This site on sugar fermentation stimulation protein B, from Gammaproteobacteria, posed a problem of mixed chemistry. Its helices carried charged and polar residues, including Asp64, Lys60, His38 and His39, while its loops offered Trp30 and exposed backbone. A binder covering such a surface has to replace the hydrogen bonds that water would otherwise supply.

Target sequence: MSTLESAKKSQKESDWHRADIVAALHKQGWSLRRLSLHHGYKSAGALKNALDRPWPKGQKIIADAIGISPDEIWPTRYHKAFSGEWN

Starting nanobody (VHH): QVQLQESGGGLVQAGGSLRLSCTTSGRTSNLSVLSWFRQAPGEEREFVGAIGRFSGATYYADSVKGRFTISRDNAKNTFYLQMNSLKTEDTAVYYCAAARRTYGYDRPEAYDYWGQGTQVTVSS

Co-folded model of the target and the binder:
């Protein structure tokens, strides 16, 4: 991991740690497995991919379930100047 | 902090159509799901359908699937229930509701905010 990438990330609110995302889902009565199947994905692991890499649809599904906006959960994935999805 | 107001109810013949509106106002930034429920006299509130705030995913009760559609107009802070092929069994007071979380979205107990309701009467 480069020092410049670490410095850029530290200038913004950090993305939630994946463990915190999973815990927040559980506190709301969801699991990633059940949420994936509920939204029609064949793999119960489908929504885990949103934890690993940017995937706007999966992020929005998780955000609905937690009750927190996806740009609050993943600040580094959402840049107002470069994304029109949240304007 | 959130206000919901239904409109568009009325009298319609069976087989007809009607569109209900729910206008939202106040501090809506923490809402995750918007929904429609209905209540006939002497019965408990029944889930009709819901829409996820961020995903736009829609969910419907089996009794209305294929006949009712939920949509949203973000510019007007309004979401809609389009009701087609109406039946006398659809006669009820329709409520919009909003919640901060989606788990249990098909149960009235999950909802923090409620509108005052709008009457829909389907005549044969």
């Amino acid at each position: 991991m480069s020092t410049l990438e670490s410095a850029k990330k530290s200038q913004k609110e950090s993305d939630w740690h994946r463990a915190d995302i999973v815990a927040a889902l559980h506190k709301q009565g969801w699991s990633l497995r059940r949420l994936s199947l509920h939204h029609g994905y064949k793999s119960a692991g489908a929504l885990k991919n949103a934890l690993d890499r940017p995937w706007p649809k999966g992020q929005k599904i998780i955000a609905d379930a937690i009750g927190i906006s996806p740009d609050e959960i993943w600040p580094t994935r959402y840049h107002k100047a470069f994304s029109g999805e949240w304007n | 902090q959130v206000q919901l107001q239904e409109s568009g109810g009325g009298l319609v013949q069976a087989g007809g159509s009607l569109r209900l509106s729910c206008t939202t106002s106040g501090r809506t930034s923490n809402l995750s799901v918007l929904s429609w429920f209905r209540q006939a006299p002497g019965e408990e509130r029944e889930f009709v359908g819901a829409i996820g705030r961020f995903s736009g995913a829609t969910y419907y009760a089996d009794s209305v699937k294929g006949r009712f559609t939920i949509s949203r107009d973000n510019a007007k802070n309004t979401f809609y229930l389009q009701m087609n092929s109406l039946k006398t069994e659809d006669t009820a007071v329709y409520y919009c509701a909003a919640a901060r979380r989606t788990y249990g979205y098909d149960r009235p107990e999950a909802y923090d905010y409620w509108g005052q309701g709008t009457q829909v009467t389907v005549s044969s």

All structures and binding outcomes here were computed, with no experimental measurement behind them. Numbering ran sequentially along each chain, not by an antibody scheme. Each variant was built from and ranked against the reference, the best design so far, initially the starting nanobody.

## Round 1

F54I and T102V changed the binding loops CDR2 and CDR3. Binder Phe54 had lain against target Lys60, Ala63, Asp64 and Ile68 through Pro70, and binder Thr102 had hydrogen-bonded to target Trp30. The pair sent predicted binding far down. The variant could not be placed reliably; losing either the ring or the hydroxyl may have been responsible.

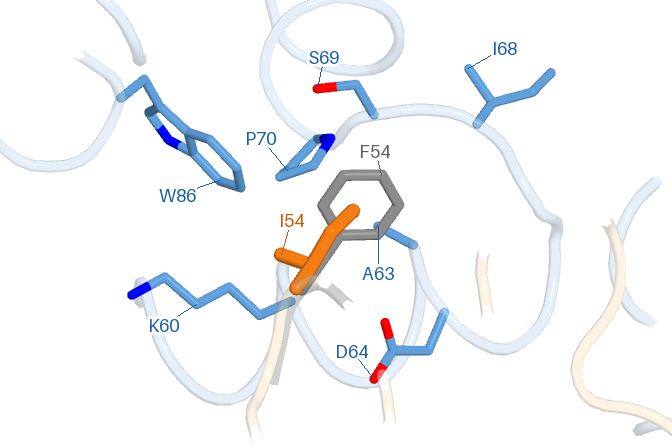
F54I overlaid on the reference pose, old side chain gray and new orange, with target residues including Lys60 and Pro70 blue. Only one of the repeated predictions is pictured each time, with dashes for its possible hydrogen bonds; the text goes by what most predictions agree on, which may be fewer bonds.

## Round 2

R53T, Y59R, R101S and Y105H replaced residues that had contacted target Asp64, both histidines, Gln28 and His38, respectively. The computed verdict was strongly unfavorable. No dependable complex emerged, though removing both tyrosines plausibly left the histidines uncovered.

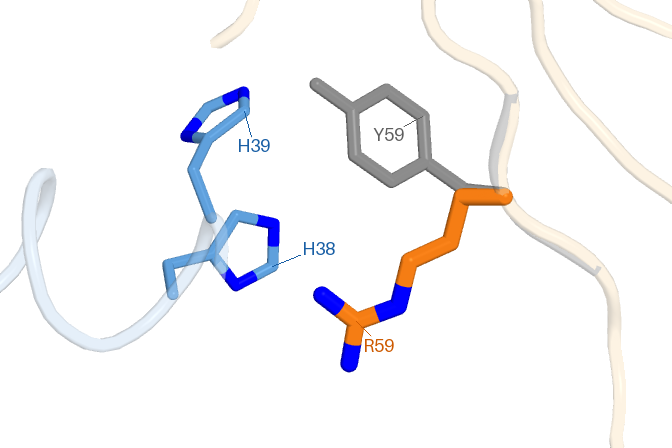
Y59R overlaid on the reference pose, with target His38 and His39.

## Round 3

N30H, S55T, R100E and R101T came together. Binder Ser55 had hydrogen-bonded to target Asp64; binder Asn30 and Arg100 had grazed target Gly67, and binder Arg101 had met target Gln28. Here the substitutions sharply lowered predicted binding. The pose was uncertain, and no single cause could be separated.

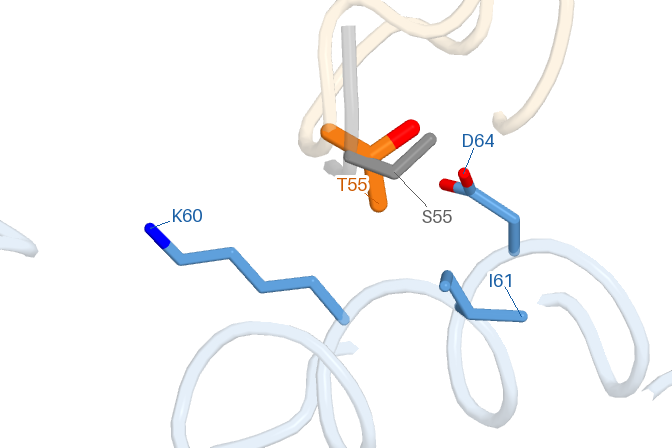
S55T overlaid on the reference pose, with target Lys60, Ile61 and Asp64.

## Round 4

R53L replaced a binder arginine whose backbone had hydrogen-bonded to target Asp64. The expected effect on affinity was detrimental. The variant had no trustworthy placement, and the old contact did not explain the loss, since leucine offers the same backbone.

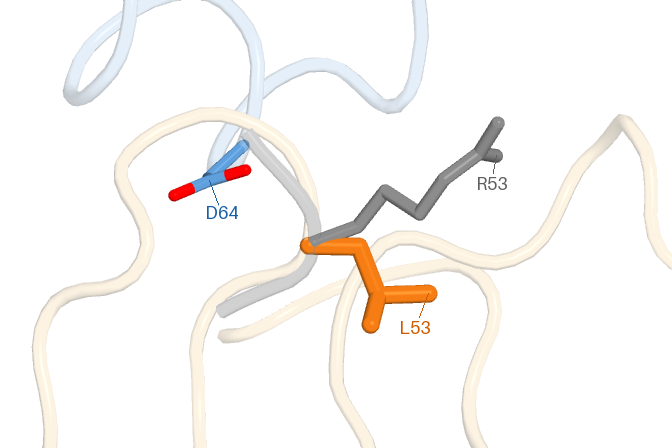
R53L with target Asp64.

## Round 5

S32A, L34D, T102V and Y103P were combined. Binder Ser32 had brushed the target around Asp64, binder Leu34 had lacked a steady partner, and binder Thr102 and Tyr103 had both met target Trp30. The modelled association was much weaker than the reference's. No clear pose remained; proline may have distorted CDR3, or aspartate disturbed the fold.

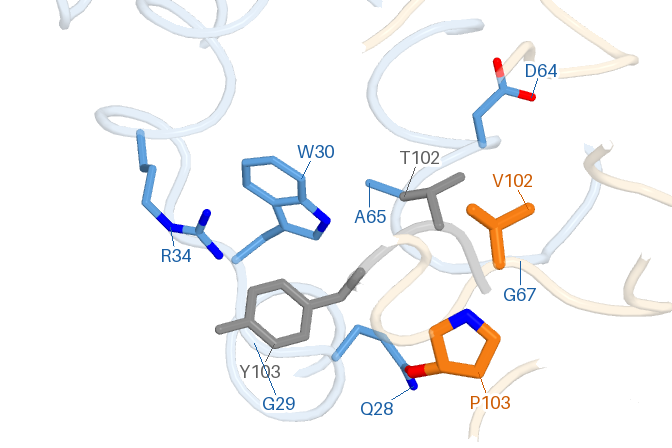
T102V and Y103P with target Gln28, Trp30 and Asp64.

## Round 6

T102H and Y103I replaced the threonine bonded to target Trp30 and the tyrosine lying along target Gln28 through Trp30. Predicted binding went up, and this variant became the reference. Binder His102 kept the hydrogen bond and also leaned on the tryptophan, perhaps outweighing the contact with target Gly29 that binder Ile103 lacked.

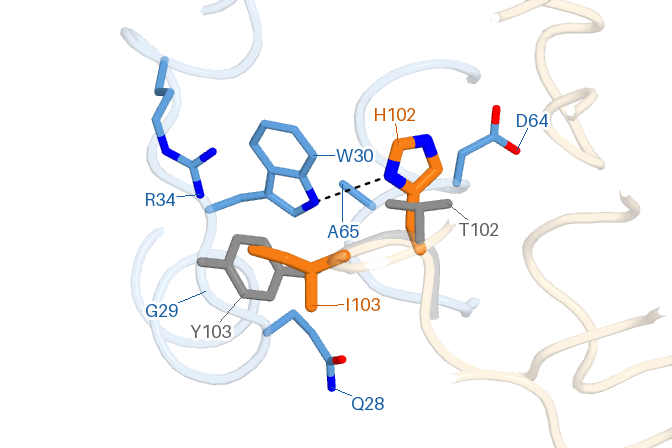
T102H and Y103I with target Gln28, Gly29 and Trp30.

## Round 7

R53L, A57I, R101G and I103Y followed. Binder Arg53 had bonded through its backbone to target Asp64, binder Ala57 had scarcely reached target His39, and binder Arg101 and Ile103 had contacted target Gln28. The computed verdict was favorable, and all four were carried forward.

Binder Ile57 now rested on target His39 and Ile61, and binder Tyr103 regained target Gly29. The binder's Leu53 kept the backbone bond, while its Gly101 made only glancing contacts. Since R53L alone had hurt, the gain probably came from its companions.

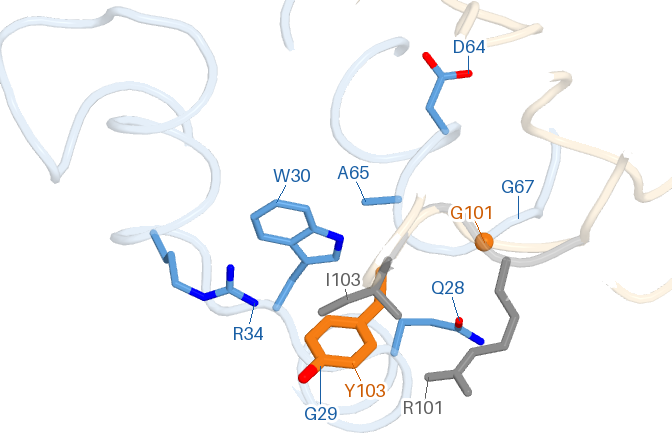
I103Y and R101G with target Gln28, Gly29 and Trp30.

## Round 8

S32E replaced a CDR1 serine that had hydrogen-bonded to the target's Asp64 backbone and touched its Gly67. Here the substitution greatly lowered predicted binding. No reliable pose was found; glutamate was probably too long, and brought negative charge near the aspartate.

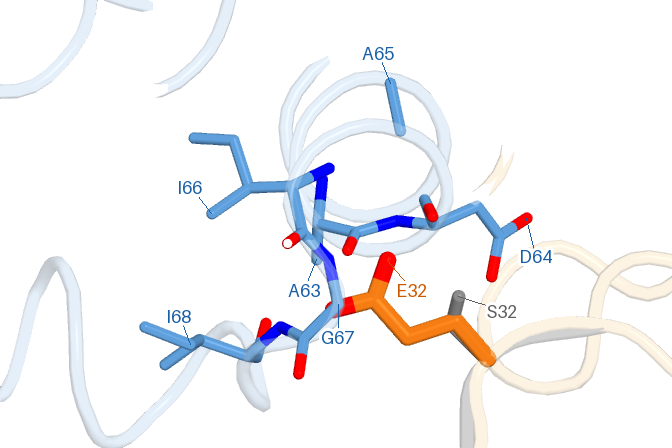
S32E overlaid on the reference pose, with target Asp64 and Gly67.

## Round 9

G101R, H102F, Y103F and Y105N altered CDR3. Its Gly101 had skimmed the surface, its His102 and Tyr103 had met target Trp30, and its Tyr105 had bonded to target His38. The expected effect on affinity was severely detrimental.

Binder Arg101 gained a bond to target Gln28, and binder Phe102 made backbone bonds to target Trp30 and Asp64. However, binder Phe103 retained only target Gln28 and binder Asn105 had no steady partner, losses that may have dominated.

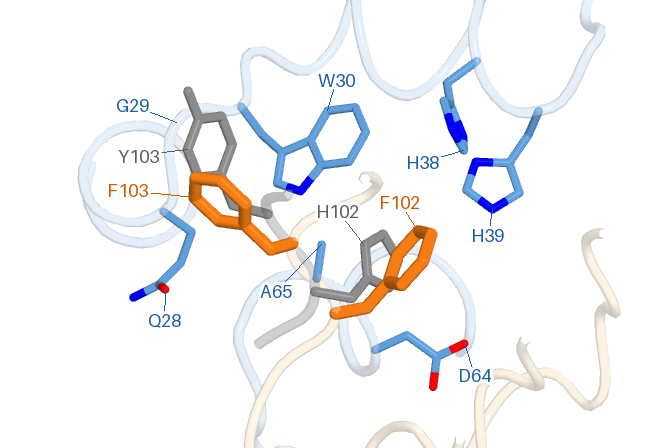
H102F and Y103F with target Gln28, Trp30 and His38.

## Round 10

S55W, G101Q and H102S replaced the serine bonded to target Asp64, the lightly engaged glycine and the histidine bonded to target Trp30. The modelled association was far weaker. The complex was unresolved, but tryptophan plausibly crowded a space suited to serine.

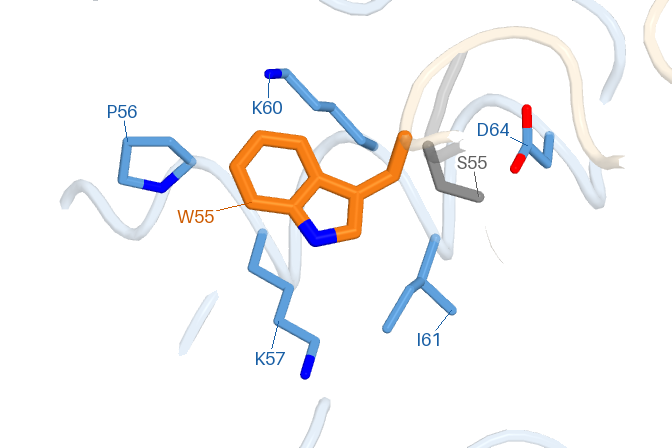
S55W overlaid on the reference pose, with target Lys60, Ile61 and Asp64.

## Round 11

S32N exchanged the binder serine bonded to the target's Asp64 backbone. Predicted binding fell steeply. No convincing pose emerged. As asparagine is neutral, this and S32E together suggested a limit on size or geometry beyond any charge repulsion.

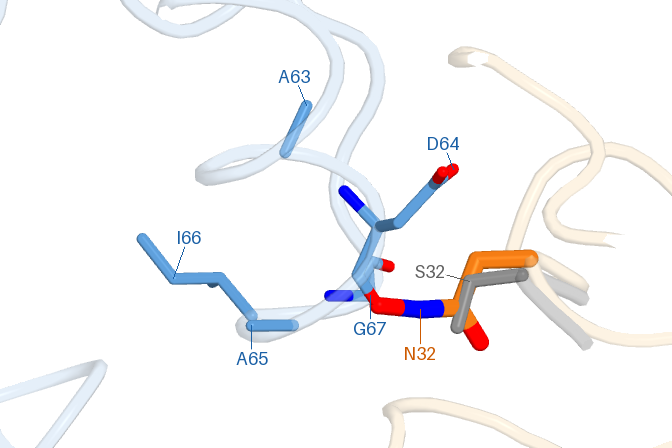
S32N with target Asp64 and Gly67.

## Round 12

F54S, S55G, Y59H and G101E were combined. Binder Phe54 and Ser55 had engaged target Lys60 and Asp64, binder Tyr59 had bonded to target His39, and binder Gly101 had hardly made contact. The computed verdict was heavily unfavorable. Placement was uncertain, possibly because CDR2 had shed so much contact surface.

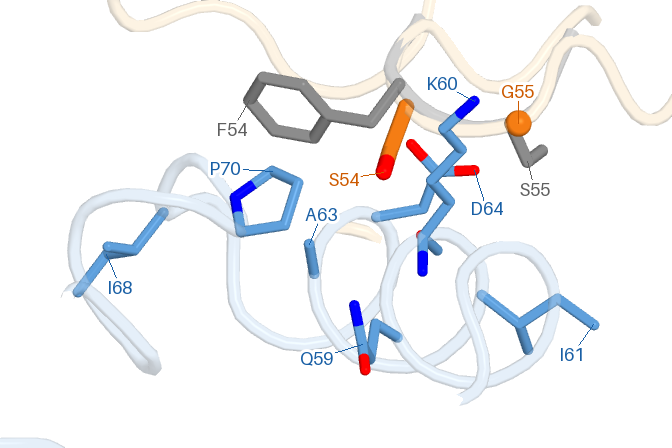
F54S and S55G overlaid on the reference pose, with target Lys60 and Asp64.

## Round 13

S32A, I57V, R100L and Y105R spanned all three loops. Binder Ser32 and Tyr105 had bonded to target Asp64 and His38, respectively; binder Ile57 had touched target His39 and Ile61, and binder Arg100 had been peripheral. Here the set greatly lowered predicted binding. Without a credible pose, lost hydrogen bonds were only one possible cause.

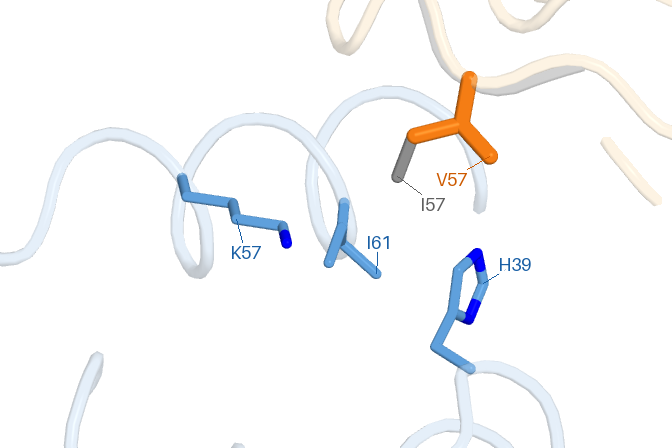
I57V overlaid on the reference pose, with target His39 and Ile61.

## Round 14

G52F, F54Y and H102T replaced a glycine grazing target Asp64, the ring between target Lys60 and Pro70, and the histidine on target Trp30. The expected effect on affinity was highly beneficial, making this the reference.

Binder Tyr54 kept the ring contacts and added a hydrogen bond to the target's Ser69 backbone. Binder Phe52 met target His39 and Asp64, and binder Thr102 bonded to target Trp30. The tyrosine hydroxyl was a plausible contributor, though it was not isolated.

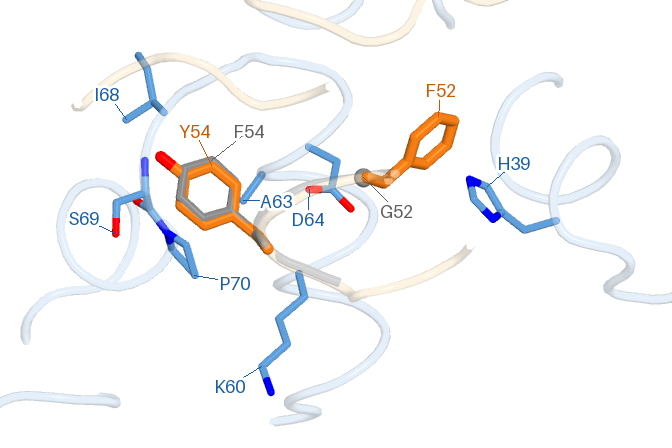
F54Y and G52F with target His39, Asp64 and Ser69.

## Round 15

Y54F and G101S changed the tyrosine bonded to target Ser69 and the glycine near target Gln28. The modelled association was much weaker. Binder Ser101 bonded to that glutamine, but the bond to target Ser69 vanished, and contacts with target His39, Ala65 and Gly67 were lost elsewhere. Either the missing hydroxyl or a less pliable CDR3 could have been responsible.

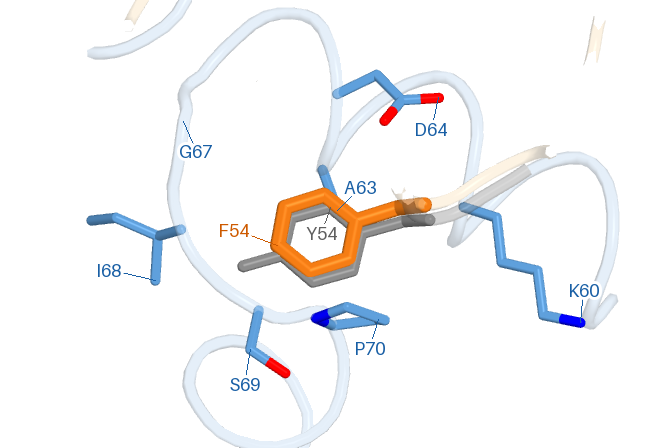
Y54F with target Lys60, Ser69 and Pro70.

## Round 16

F52G removed the binder ring resting on target His39 and Asp64. Predicted binding went up, and the substitution was kept. Glycine itself hardly reached the target, but binder Ile57 regained target His39, binder Tyr105 recovered its bond to target His38, and binder Thr102 added a backbone-to-backbone bond with target Asp64. The ring had probably obstructed its neighbors, implying that round 14 improved despite it.

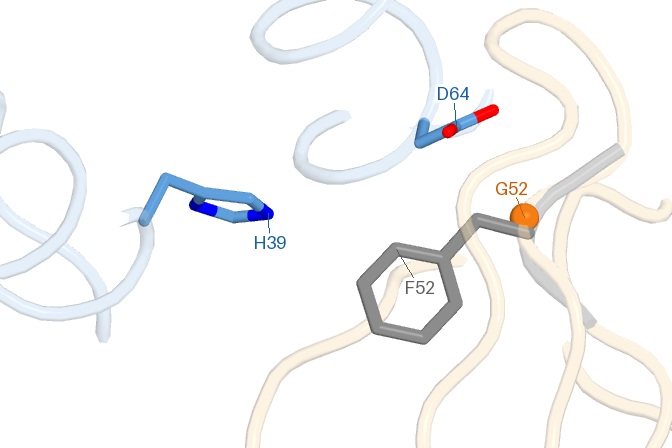
F52G with target His39 and Asp64.

## Round 17

S32A, G52F, T102V and Y103L came together. Binder Ser32 had bonded to target Asp64, which binder Gly52 had only grazed, and binder Thr102 and Tyr103 had engaged target Trp30. The computed verdict was strongly unfavorable.

Binder Ala32 and Val102 stayed in contact but lost their hydrogen bonds, binder Leu103 missed target Gln28, and binder Phe52 met target His39 in place of binder Ile57. Nonpolar contact apparently could not compensate.

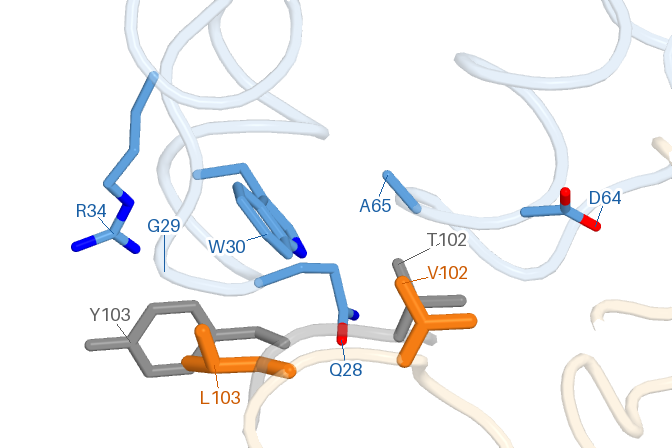
T102V and Y103L with target Gln28, Trp30 and Asp64.

## Round 18

Y54H, S55E and T102I replaced residues that had each hydrogen-bonded to target Asp64. Here the substitutions drastically lowered predicted binding. No secure pose remained; repulsion between the new glutamate and that aspartate was a likely contributor.

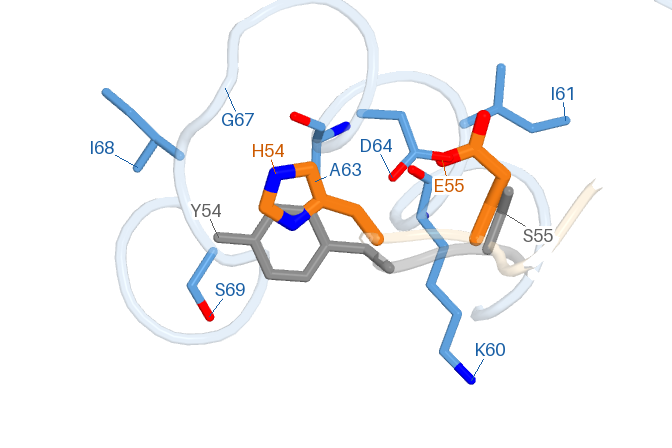
Y54H and S55E overlaid on the reference pose, with target Lys60, Asp64 and Ser69.

## What the predictions favored

The round 16 variant was best overall, with predicted binding far above the start. It carried R53L, F54Y, A57I and R101G, and its interface was modelled with confidence.

Final sequence: QVQLQESGGGLVQAGGSLRLSCTTSGRTSNLSVLSWFRQAPGEEREFVGAIGLYSGITYYADSVKGRFTISRDNAKNTFYLQMNSLKTEDTAVYYCAAARGTYGYDRPEAYDYWGQGTQVTVSS

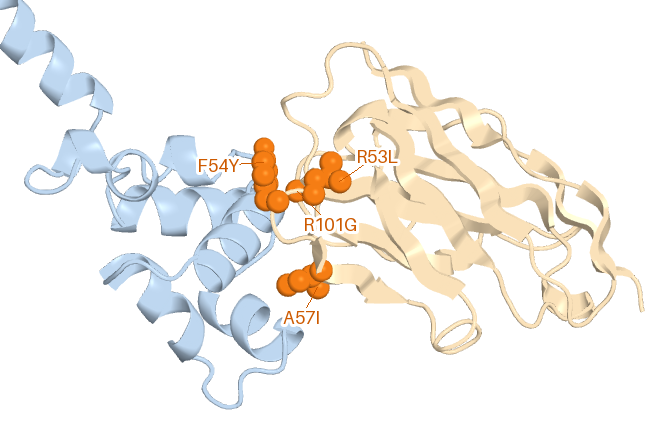
The final complex, target pale blue and binder pale orange, with side chains that differ from the start as orange spheres.

The predictions favored surrounding target Asp64 with hydrogen bonds, from binder Ser32 and Ser55 and from the binder backbone at 53 to 55 and 102. Around that center, they favored binder tyrosines: at 54 reaching the target's Ser69 backbone, at 59 and 105 against the histidines, and at 103 along target Gln28 through Trp30. Binder position 102 suited threonine or histidine bonded to that tryptophan. Nonpolar Ile57 and flexible Gly101 in the binder accompanied the gains, and its Arg100 bonded to the target's Gly67 backbone. Most of these preferences rested on combined substitutions.

Single substitutions argued against larger residues at binder position 32, phenylalanine at 52 and, at least in the starting design, leucine at 53. More tentatively, the predictions disfavored bulk or negative charge at 55, purely nonpolar residues at 102, and stripping aromatic rings from the interface.